# Fitting a nanobody to an arginine-rich surface

How does a binder grip a surface studded with arginines? Their positive tips invite carboxylates and backbone carbonyls, while their long stems offer room for packing, so charge and shape must be satisfied together. Our target is a fibronectin type-III domain-containing protein from Acidobacteriota, and our binder is a nanobody.

Target sequence: MDELTPKQCEAIAQNHAIELRFTKPAGLTLEVWRREGDTTGWELIAATTRQRYVDRPTKPGQYYEYRTRAKKGEAVSDFSPSTVVYGK

Starting nanobody: QVQLQESGGGLVQAGGSLRLSCAASGSISSIWEFGWYRQAPGKEREQVAGIFSDGDTEYADSVKGRFTISRDNDTVYLQMNSLKPEDTAVYYCAAIDVLGPPRGDEFDYWGQGTQVTVSS

In silico complex, binder last:
Amino acid sequence: MDELTPKQCEAIAQNHAIELRFTKPAGLTLEVWRREGDTTGWELIAATTRQRYVDRPTKPGQYYEYRTRAKKGEAVSDFSPSTVVYGK
Amino acid sequence: QVQLQESGGGLVQAGGSLRLSCAASGSISSIWEFGWYRQAPGKEREQVAGIFSDGDTEYADSVKGRFTISRDNDTVYLQMNSLKPEDTAVYYCAAIDVLGPPRGDEFDYWGQGTQVTVSS
């Protein structure tokens, strides 16, 4: 599973949304985790096989942080490096 | 509101080609993604292709190299070449609007579907 640890995702602020872009093998399931402050807890917001994901709604000026991990059956990888983005 | 209407489905022999169209109407300026999905009898609905607002595209592995999604203004196309019997399904157009009601991984609007049947 460690060889499947995802790369840091790219996060792009859109109007009231955050677009996430992943660099991963096609078909690999990623869990997407978010927190809304650097002191808040992490929340699982999605599991996806897609190369992009849109998180919505998001608040203008709000701190968002994302990280991902690969999932295969019941096994999970380590988390990716996190990415910070402010809502727009 | 956005309305999506598919056309171009039909019966075709294996190895043949079809071009599906999806006419989008309504408030489409905030659409982040248009997509094509399909559902074969007894199977889960699956993504075929997507086209994002920046023009980039995404494909299921099973159709890469054979299918091409494109967009011209308010019409989205799916060119399907080298068709196989396994491509037989109802094909749906779908859209994500970043200003619409929220849901992270779900499309906001769906067409009624168009049948594609590939005979062997």

All structures and binding effects here are model predictions, and experiments might show otherwise. Numbering runs sequentially along each chain, not by an antibody scheme. Every replacement is made in the binder, on the best design so far, called the template.

## Step 1

Should tyrosine in place of Trp32, with tyrosine in place of Leu99, weaken binding?

Result: Yes, it is predicted to bind worse than the template. Trp32 in CDR1 rests against the target's Glu19, Arg52 and Val54, while Leu99 in CDR3 has no lasting contact. The variant cannot be placed reliably. A smaller ring may cover that patch less well, but either replacement could be responsible.

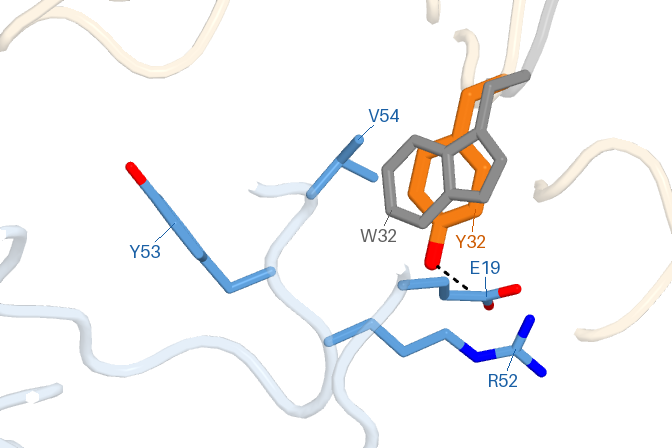
Tyrosine in place of Trp32 near Glu19, Arg52 and Val54, with the old side chain gray, the new orange and target residues blue. The close-ups each come from a single predicted structure, whose polar contacts are dashed; the text counts only contacts that most of the models share.

## Step 2

Does glutamate in place of Asp56, with valine in place of Ile96, reduce affinity?

Result: Yes, predicted affinity falls. Asp56 in CDR2 forms a salt bridge with the target's Arg52, and Ile96 in CDR3 grazes its Arg50, Val54 and Arg56. Both replacements are conservative, yet no dependable pose emerges. Side-chain length may matter at either position.

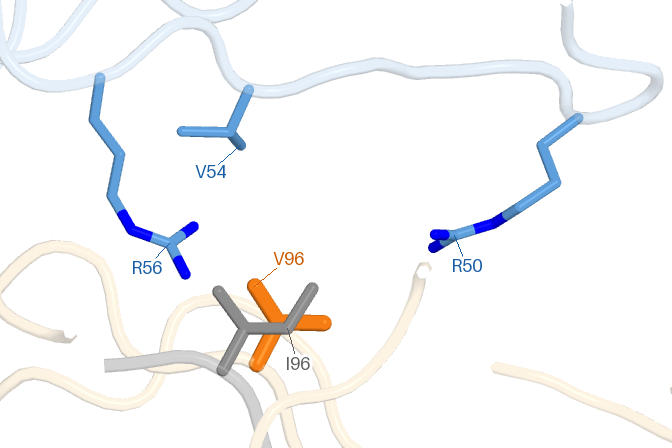
Valine in place of Ile96, near target Arg50, Val54 and Arg56.

## Step 3

Is arginine in place of Glu106 likely to gain or lose affinity?

Result: It is likely to lose a great deal. This CDR3 residue hydrogen-bonds through its backbone to the target's Arg56. Arginine retains those backbone atoms, but the binding geometry becomes uncertain, plausibly because the new positive charge repels the target's arginines.

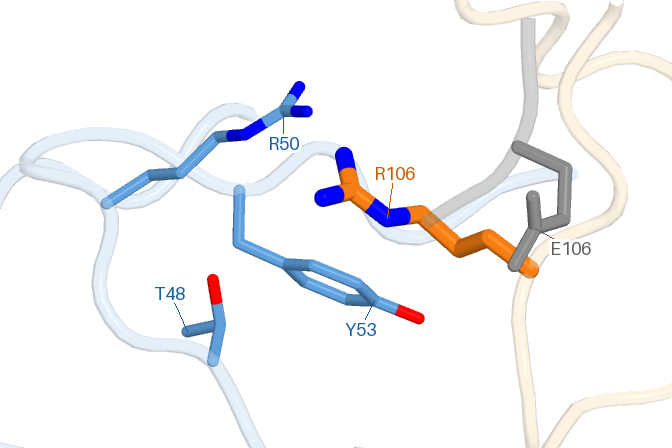
Arginine in place of Glu106, near target Thr48, Arg50 and Tyr53.

## Step 4

Should isoleucine in place of Val98 bind worse than the template?

Result: No, it is predicted to bind better. Valine in this CDR3 position only brushes the target's Ala17 and Arg56, whereas isoleucine packs against its Gln14, Ala17 and Val54. The extra carbon appears to reach a surface suited to nonpolar contact. Ile98 joins the template.

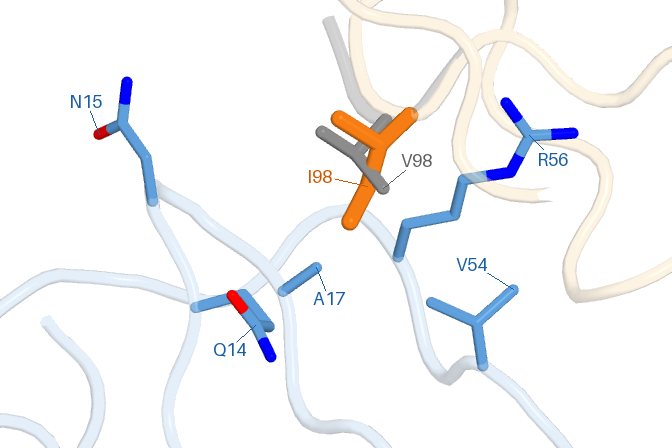
Isoleucine in place of Val98, near target Gln14, Ala17 and Val54.

## Step 5

Does aspartate in place of Ile96 reduce affinity?

Result: Yes, modelled affinity decreases, and Ile96 stays. Aspartate turns glancing contacts into salt bridges with the target's Arg50 and Arg56. The interface shifts, however: among other changes, the binder's Trp32 loses its hydrogen bond and packing with target Glu19 and settles against Arg50. The new bridges apparently fail to repay that rearrangement, or the cost of stripping water from a charge.

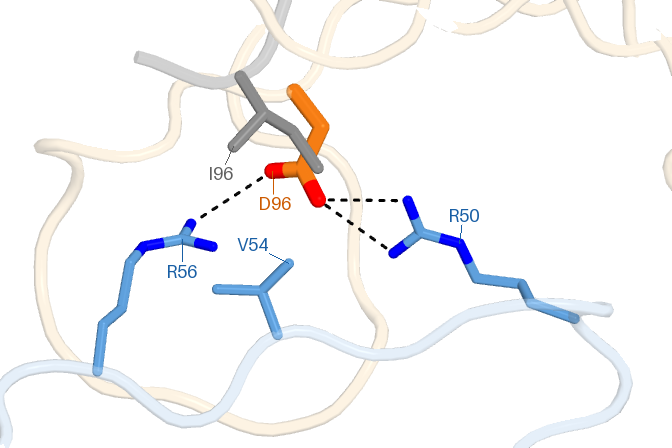
Aspartate in place of Ile96, near target Arg50, Val54 and Arg56.

## Step 6

What is likely to follow from threonine in place of Ile98, with isoleucine in place of Arg103?

Result: A large predicted loss of affinity, with no trustworthy pose. Smaller, polar threonine probably forfeits Ile98's packing on the target's Gln14, Ala17 and Val54. Arg103 in CDR3 scarcely meets target Arg56, but its replacement may contribute too.

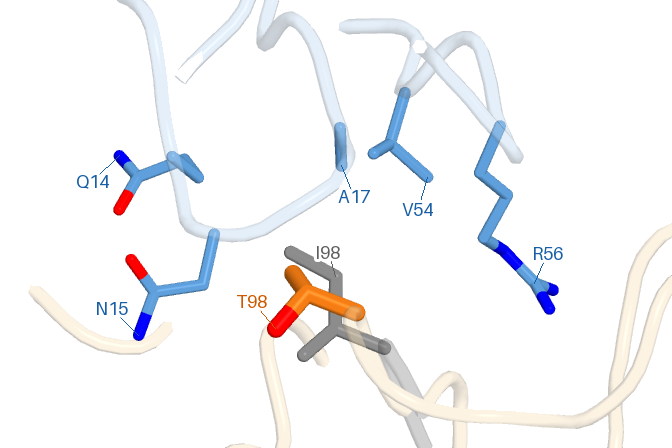
Threonine in place of Ile98, near target Gln14, Ala17 and Val54.

## Step 7

Should glutamate in place of both Asp105 and Asp108 weaken binding?

Result: Yes, predicted binding is far worse, and the pose is unresolved. In CDR3, Asp105 lies against the target's Tyr53 and Asp108 pairs with its Arg56. Charge is unchanged, which suggests that extra length is unwelcome at one or both positions.

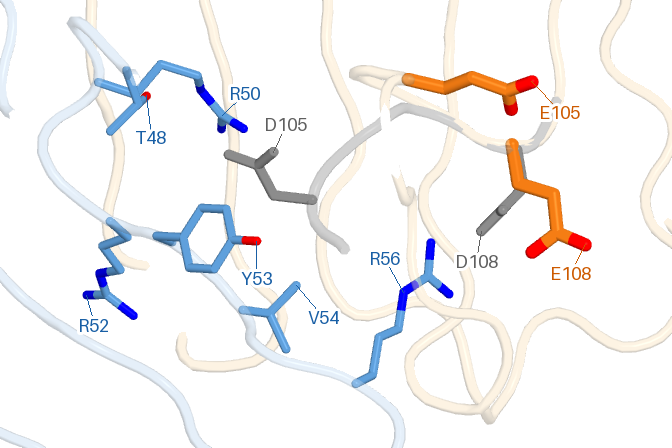
Glutamate in place of Asp105 and Asp108, laid onto the earlier design's pose near target Tyr53 and Arg56.

## Step 8

Does aspartate in place of Phe52 reduce affinity?

Result: Yes, computed affinity drops sharply. This CDR2 ring packs against the target's Arg52. An acid might pair with that arginine, but no convincing complex forms. With the binder's Asp54 and Asp56 already engaging it, a broad nonpolar face probably serves better than another charge.

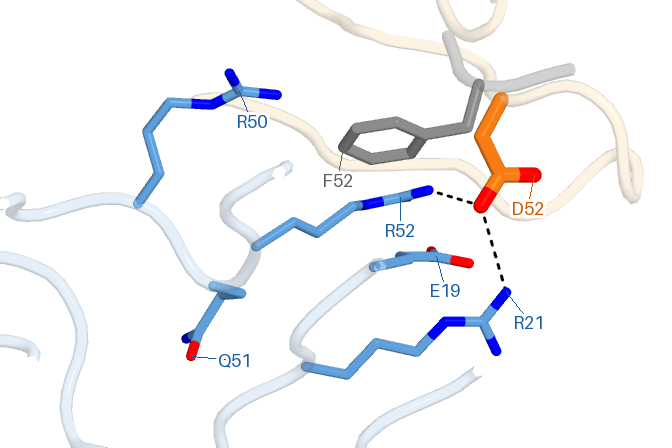
Aspartate in place of Phe52, near target Arg21, Arg50 and Arg52.

## Step 9

Is tryptophan in place of Asp105 likely to gain or lose affinity?

Result: It is expected to lose heavily. An indole could in principle stack on the target's Tyr53, which Asp105 touches, yet the variant finds no settled position. Added bulk, lost negative charge or both may explain this.

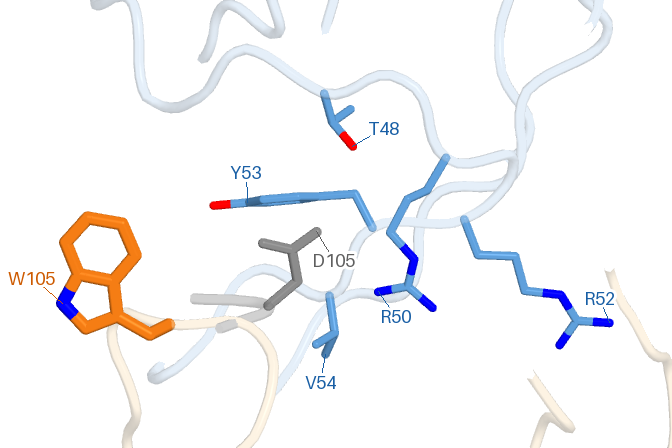
Tryptophan in place of Asp105, laid onto the earlier design's pose near target Arg50 and Tyr53.

## Step 10

Should leucine in place of Asp108 bind worse than the template?

Result: Yes, far worse by prediction, with no reliable pose. Leucine resembles aspartate in shape but cannot form its salt bridge to the target's Arg56. This lone replacement suggests that the carboxylate matters.

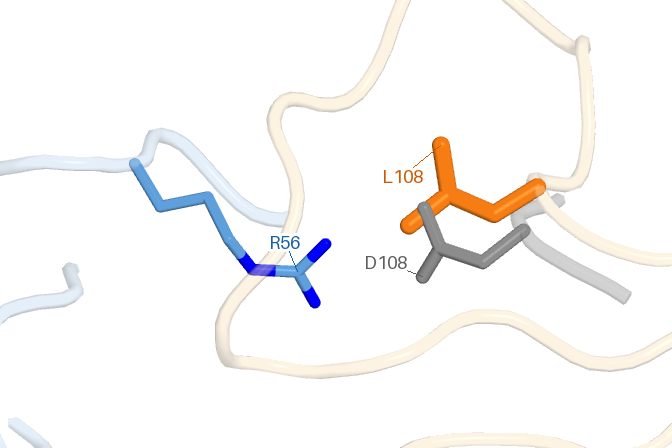
Leucine in place of Asp108, beside target Arg56.

## Step 11

Does lysine in place of Glu58, with tyrosine in place of Asp105, reduce affinity?

Result: Yes, predicted affinity falls steeply and the pose becomes doubtful. Glu58 in CDR2 pairs with the target's Arg50 and hydrogen-bonds to the backbone of its Gln51. Lysine would bring like charges together, while tyrosine removes another acid and adds bulk by target Tyr53. Either could be costly.

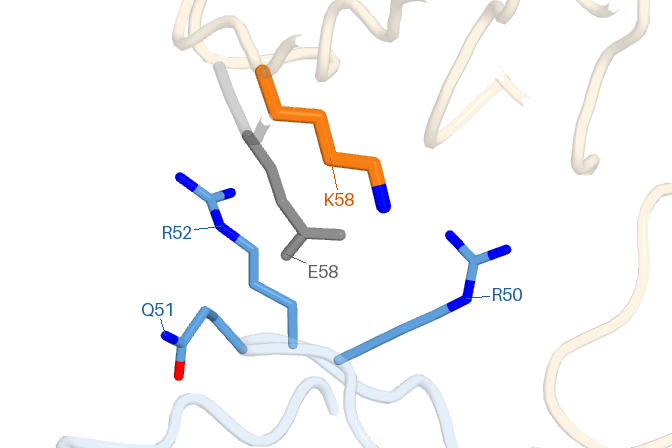
Lysine in place of Glu58, near target Arg50, Gln51 and Arg52.

## Step 12

How is affinity likely to respond to glutamine in place of Asp54, with histidine in place of Thr57?

Result: It is expected to fall greatly, and the complex is poorly defined. In CDR2, Asp54 bridges the target's Arg21 and Arg52, and Thr57's backbone hydrogen-bonds to its Gln51. Neutral glutamine cannot make salt bridges, though histidine may also disturb the loop.

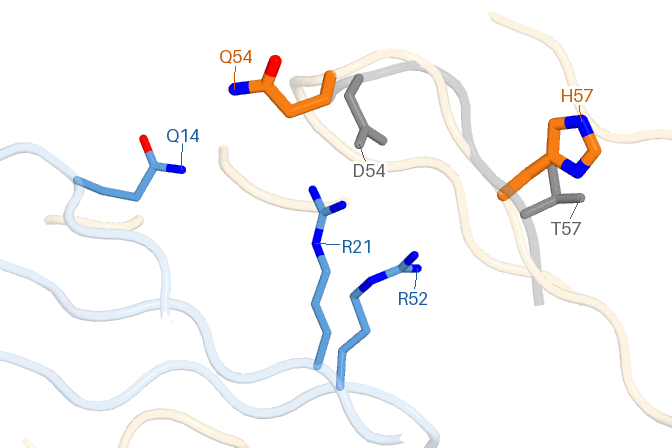
Glutamine in place of Asp54 and histidine in place of Thr57, with target Gln14, Arg21 and Arg52.

## Step 13

Should threonine in place of Asp54, with histidine in place of Asp105, weaken binding?

Result: Yes, modelled binding is much weaker, without a credible pose. The binder gives up the acid facing target Arg21 and Arg52 and the acid beside Tyr53. Polarity alone seems a poor substitute for charge, but the effects cannot be separated.

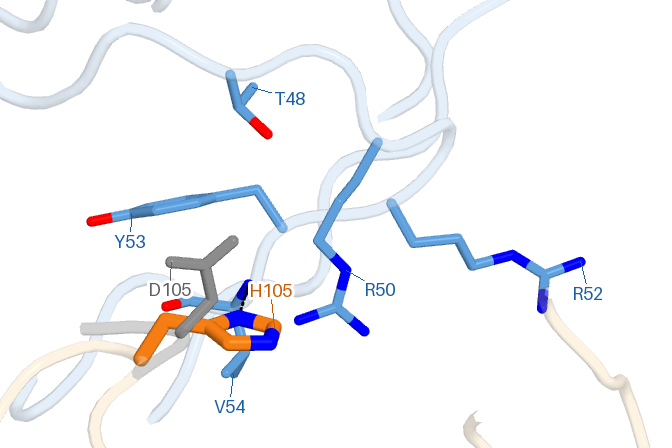
Histidine in place of Asp105, near target Arg50 and Tyr53.

## Step 14

Does lysine in place of Asp54, with valine in place of Pro102, reduce affinity?

Result: Yes, predicted affinity plunges, and placement is uncertain. Lysine would face the target's Arg21 and Arg52 with the same charge, while valine alters the CDR3 residue resting on its Pro57. Losing Asp54 is the thread shared with the previous two steps, though it is never tested alone.

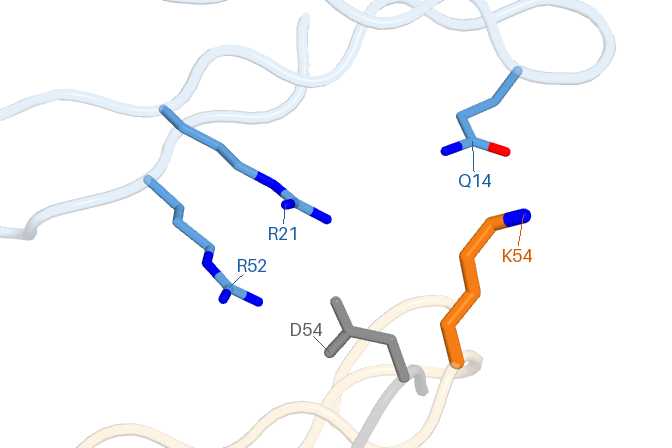
Lysine in place of Asp54, near target Arg21 and Arg52.

## Step 15

Is alanine in place of Asp97 likely to gain or lose affinity?

Result: It is likely to lose substantially, and no firm pose is found. Asp97 in CDR3 hydrogen-bonds to the target's Arg56 through its backbone, which alanine keeps, so the contact does not explain the outcome. Perhaps the side chain helps shape the loop.

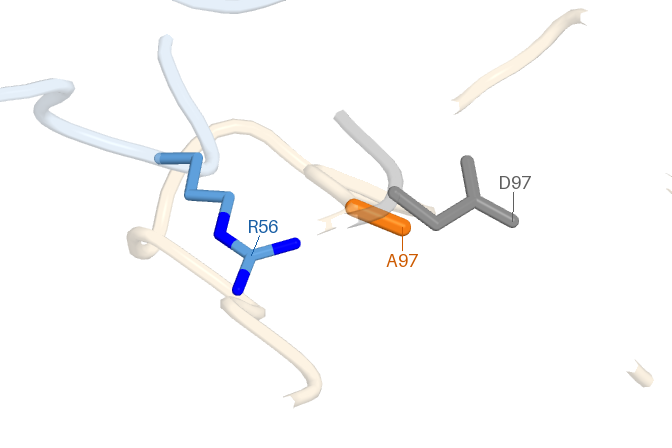
Alanine in place of Asp97, laid onto the earlier design's pose beside target Arg56.

## Step 16

Should asparagine in place of Asp97 bind worse than the template?

Result: Yes, it is predicted to bind worse, though less severely than alanine. Asparagine keeps the backbone bond to the target's Arg56, but the binder's Glu106 loses its own. A similar polar shape may partly support the loop, with aspartate's charge completing the job.

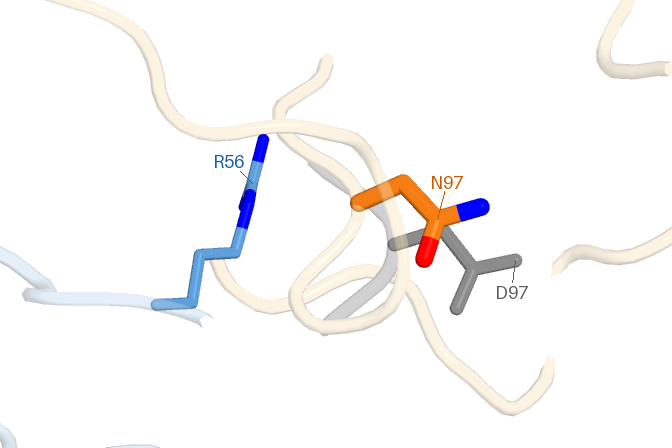
Asparagine in place of Asp97, beside target Arg56.

## Step 17

Does serine in place of Pro102, with leucine in place of Phe107, reduce affinity?

Result: No, predicted affinity rises greatly, and both replacements enter the template. Pro102's packing on target Pro57 gives way to a light touch on Arg56, and Leu107 drops Phe107's contact with target Arg50. Meanwhile the binder's Gly104 gains a main-chain hydrogen bond with the backbone of target Arg56. CDR3 may be freer to settle against the target, but neither replacement can be credited alone.

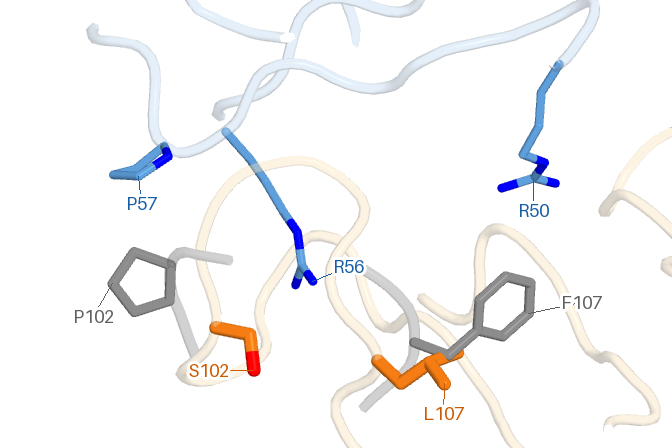
Serine in place of Pro102 and leucine in place of Phe107, with target Arg50, Arg56 and Pro57.

## Step 18

Is glutamate in place of Ile96 likely to gain or lose affinity?

Result: A large loss is predicted, so Ile96 remains. Isoleucine only skims the target's Arg50, Val54 and Arg56, yet glutamate leaves no dependable pose. Since aspartate also fared worse, this position seems to prefer a nonpolar residue despite the arginines nearby.

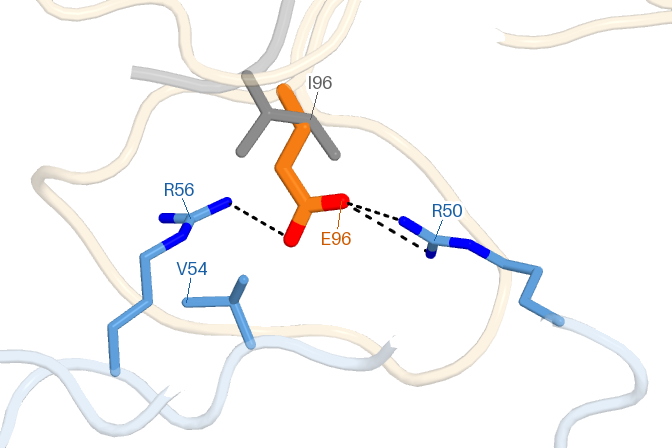
Glutamate in place of Ile96, near target Arg50, Val54 and Arg56.

## The design and what this target wants

The best design comes from step 17 and carries Ile98, Ser102 and Leu107. It is predicted to bind far better than the start, with moderate confidence in its interface.

Final nanobody: QVQLQESGGGLVQAGGSLRLSCAASGSISSIWEFGWYRQAPGKEREQVAGIFSDGDTEYADSVKGRFTISRDNDTVYLQMNSLKPEDTAVYYCAAIDILGPSRGDELDYWGQGTQVTVSS

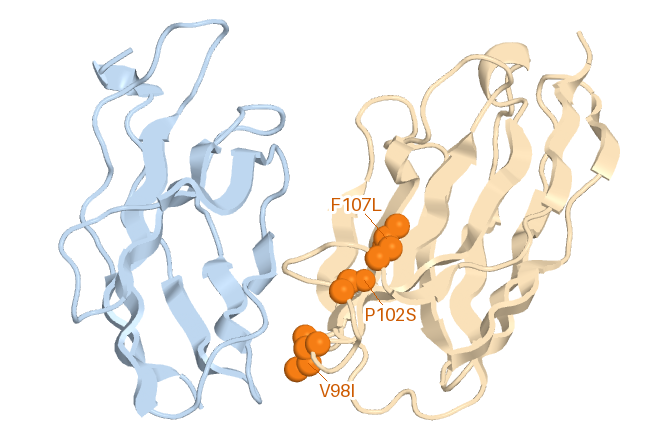
The final complex, with the target pale blue, the binder pale orange and side chains that differ from the start as orange spheres.

The predictions favor acids placed precisely against the target's arginines: Glu33, Glu58 and Asp105 at Arg50, Asp54 at Arg21 and Arg52, Asp56 at Arg52, and Asp108 at Arg56. Alongside these they favor nonpolar packing, with Trp32 across the target's Glu19, Arg52, Tyr53 and Val54, Phe52 on its Arg52, and Ile98 on its Ala17.

They also favor a CDR3 whose backbone meets the target directly, through Asp97, Gly104 and Glu106 at Arg56 and Asp105 at Val54. Ser102 and Leu107, taken together, suit that arrangement.

The predictions argue against neutralizing or reversing the interface acids, and even against lengthening them, though that was tried only in paired replacements. They also discourage bulk at binder position 105 and new acids at positions 52 and 96: a nearby arginine is not reason enough to add a carboxylate.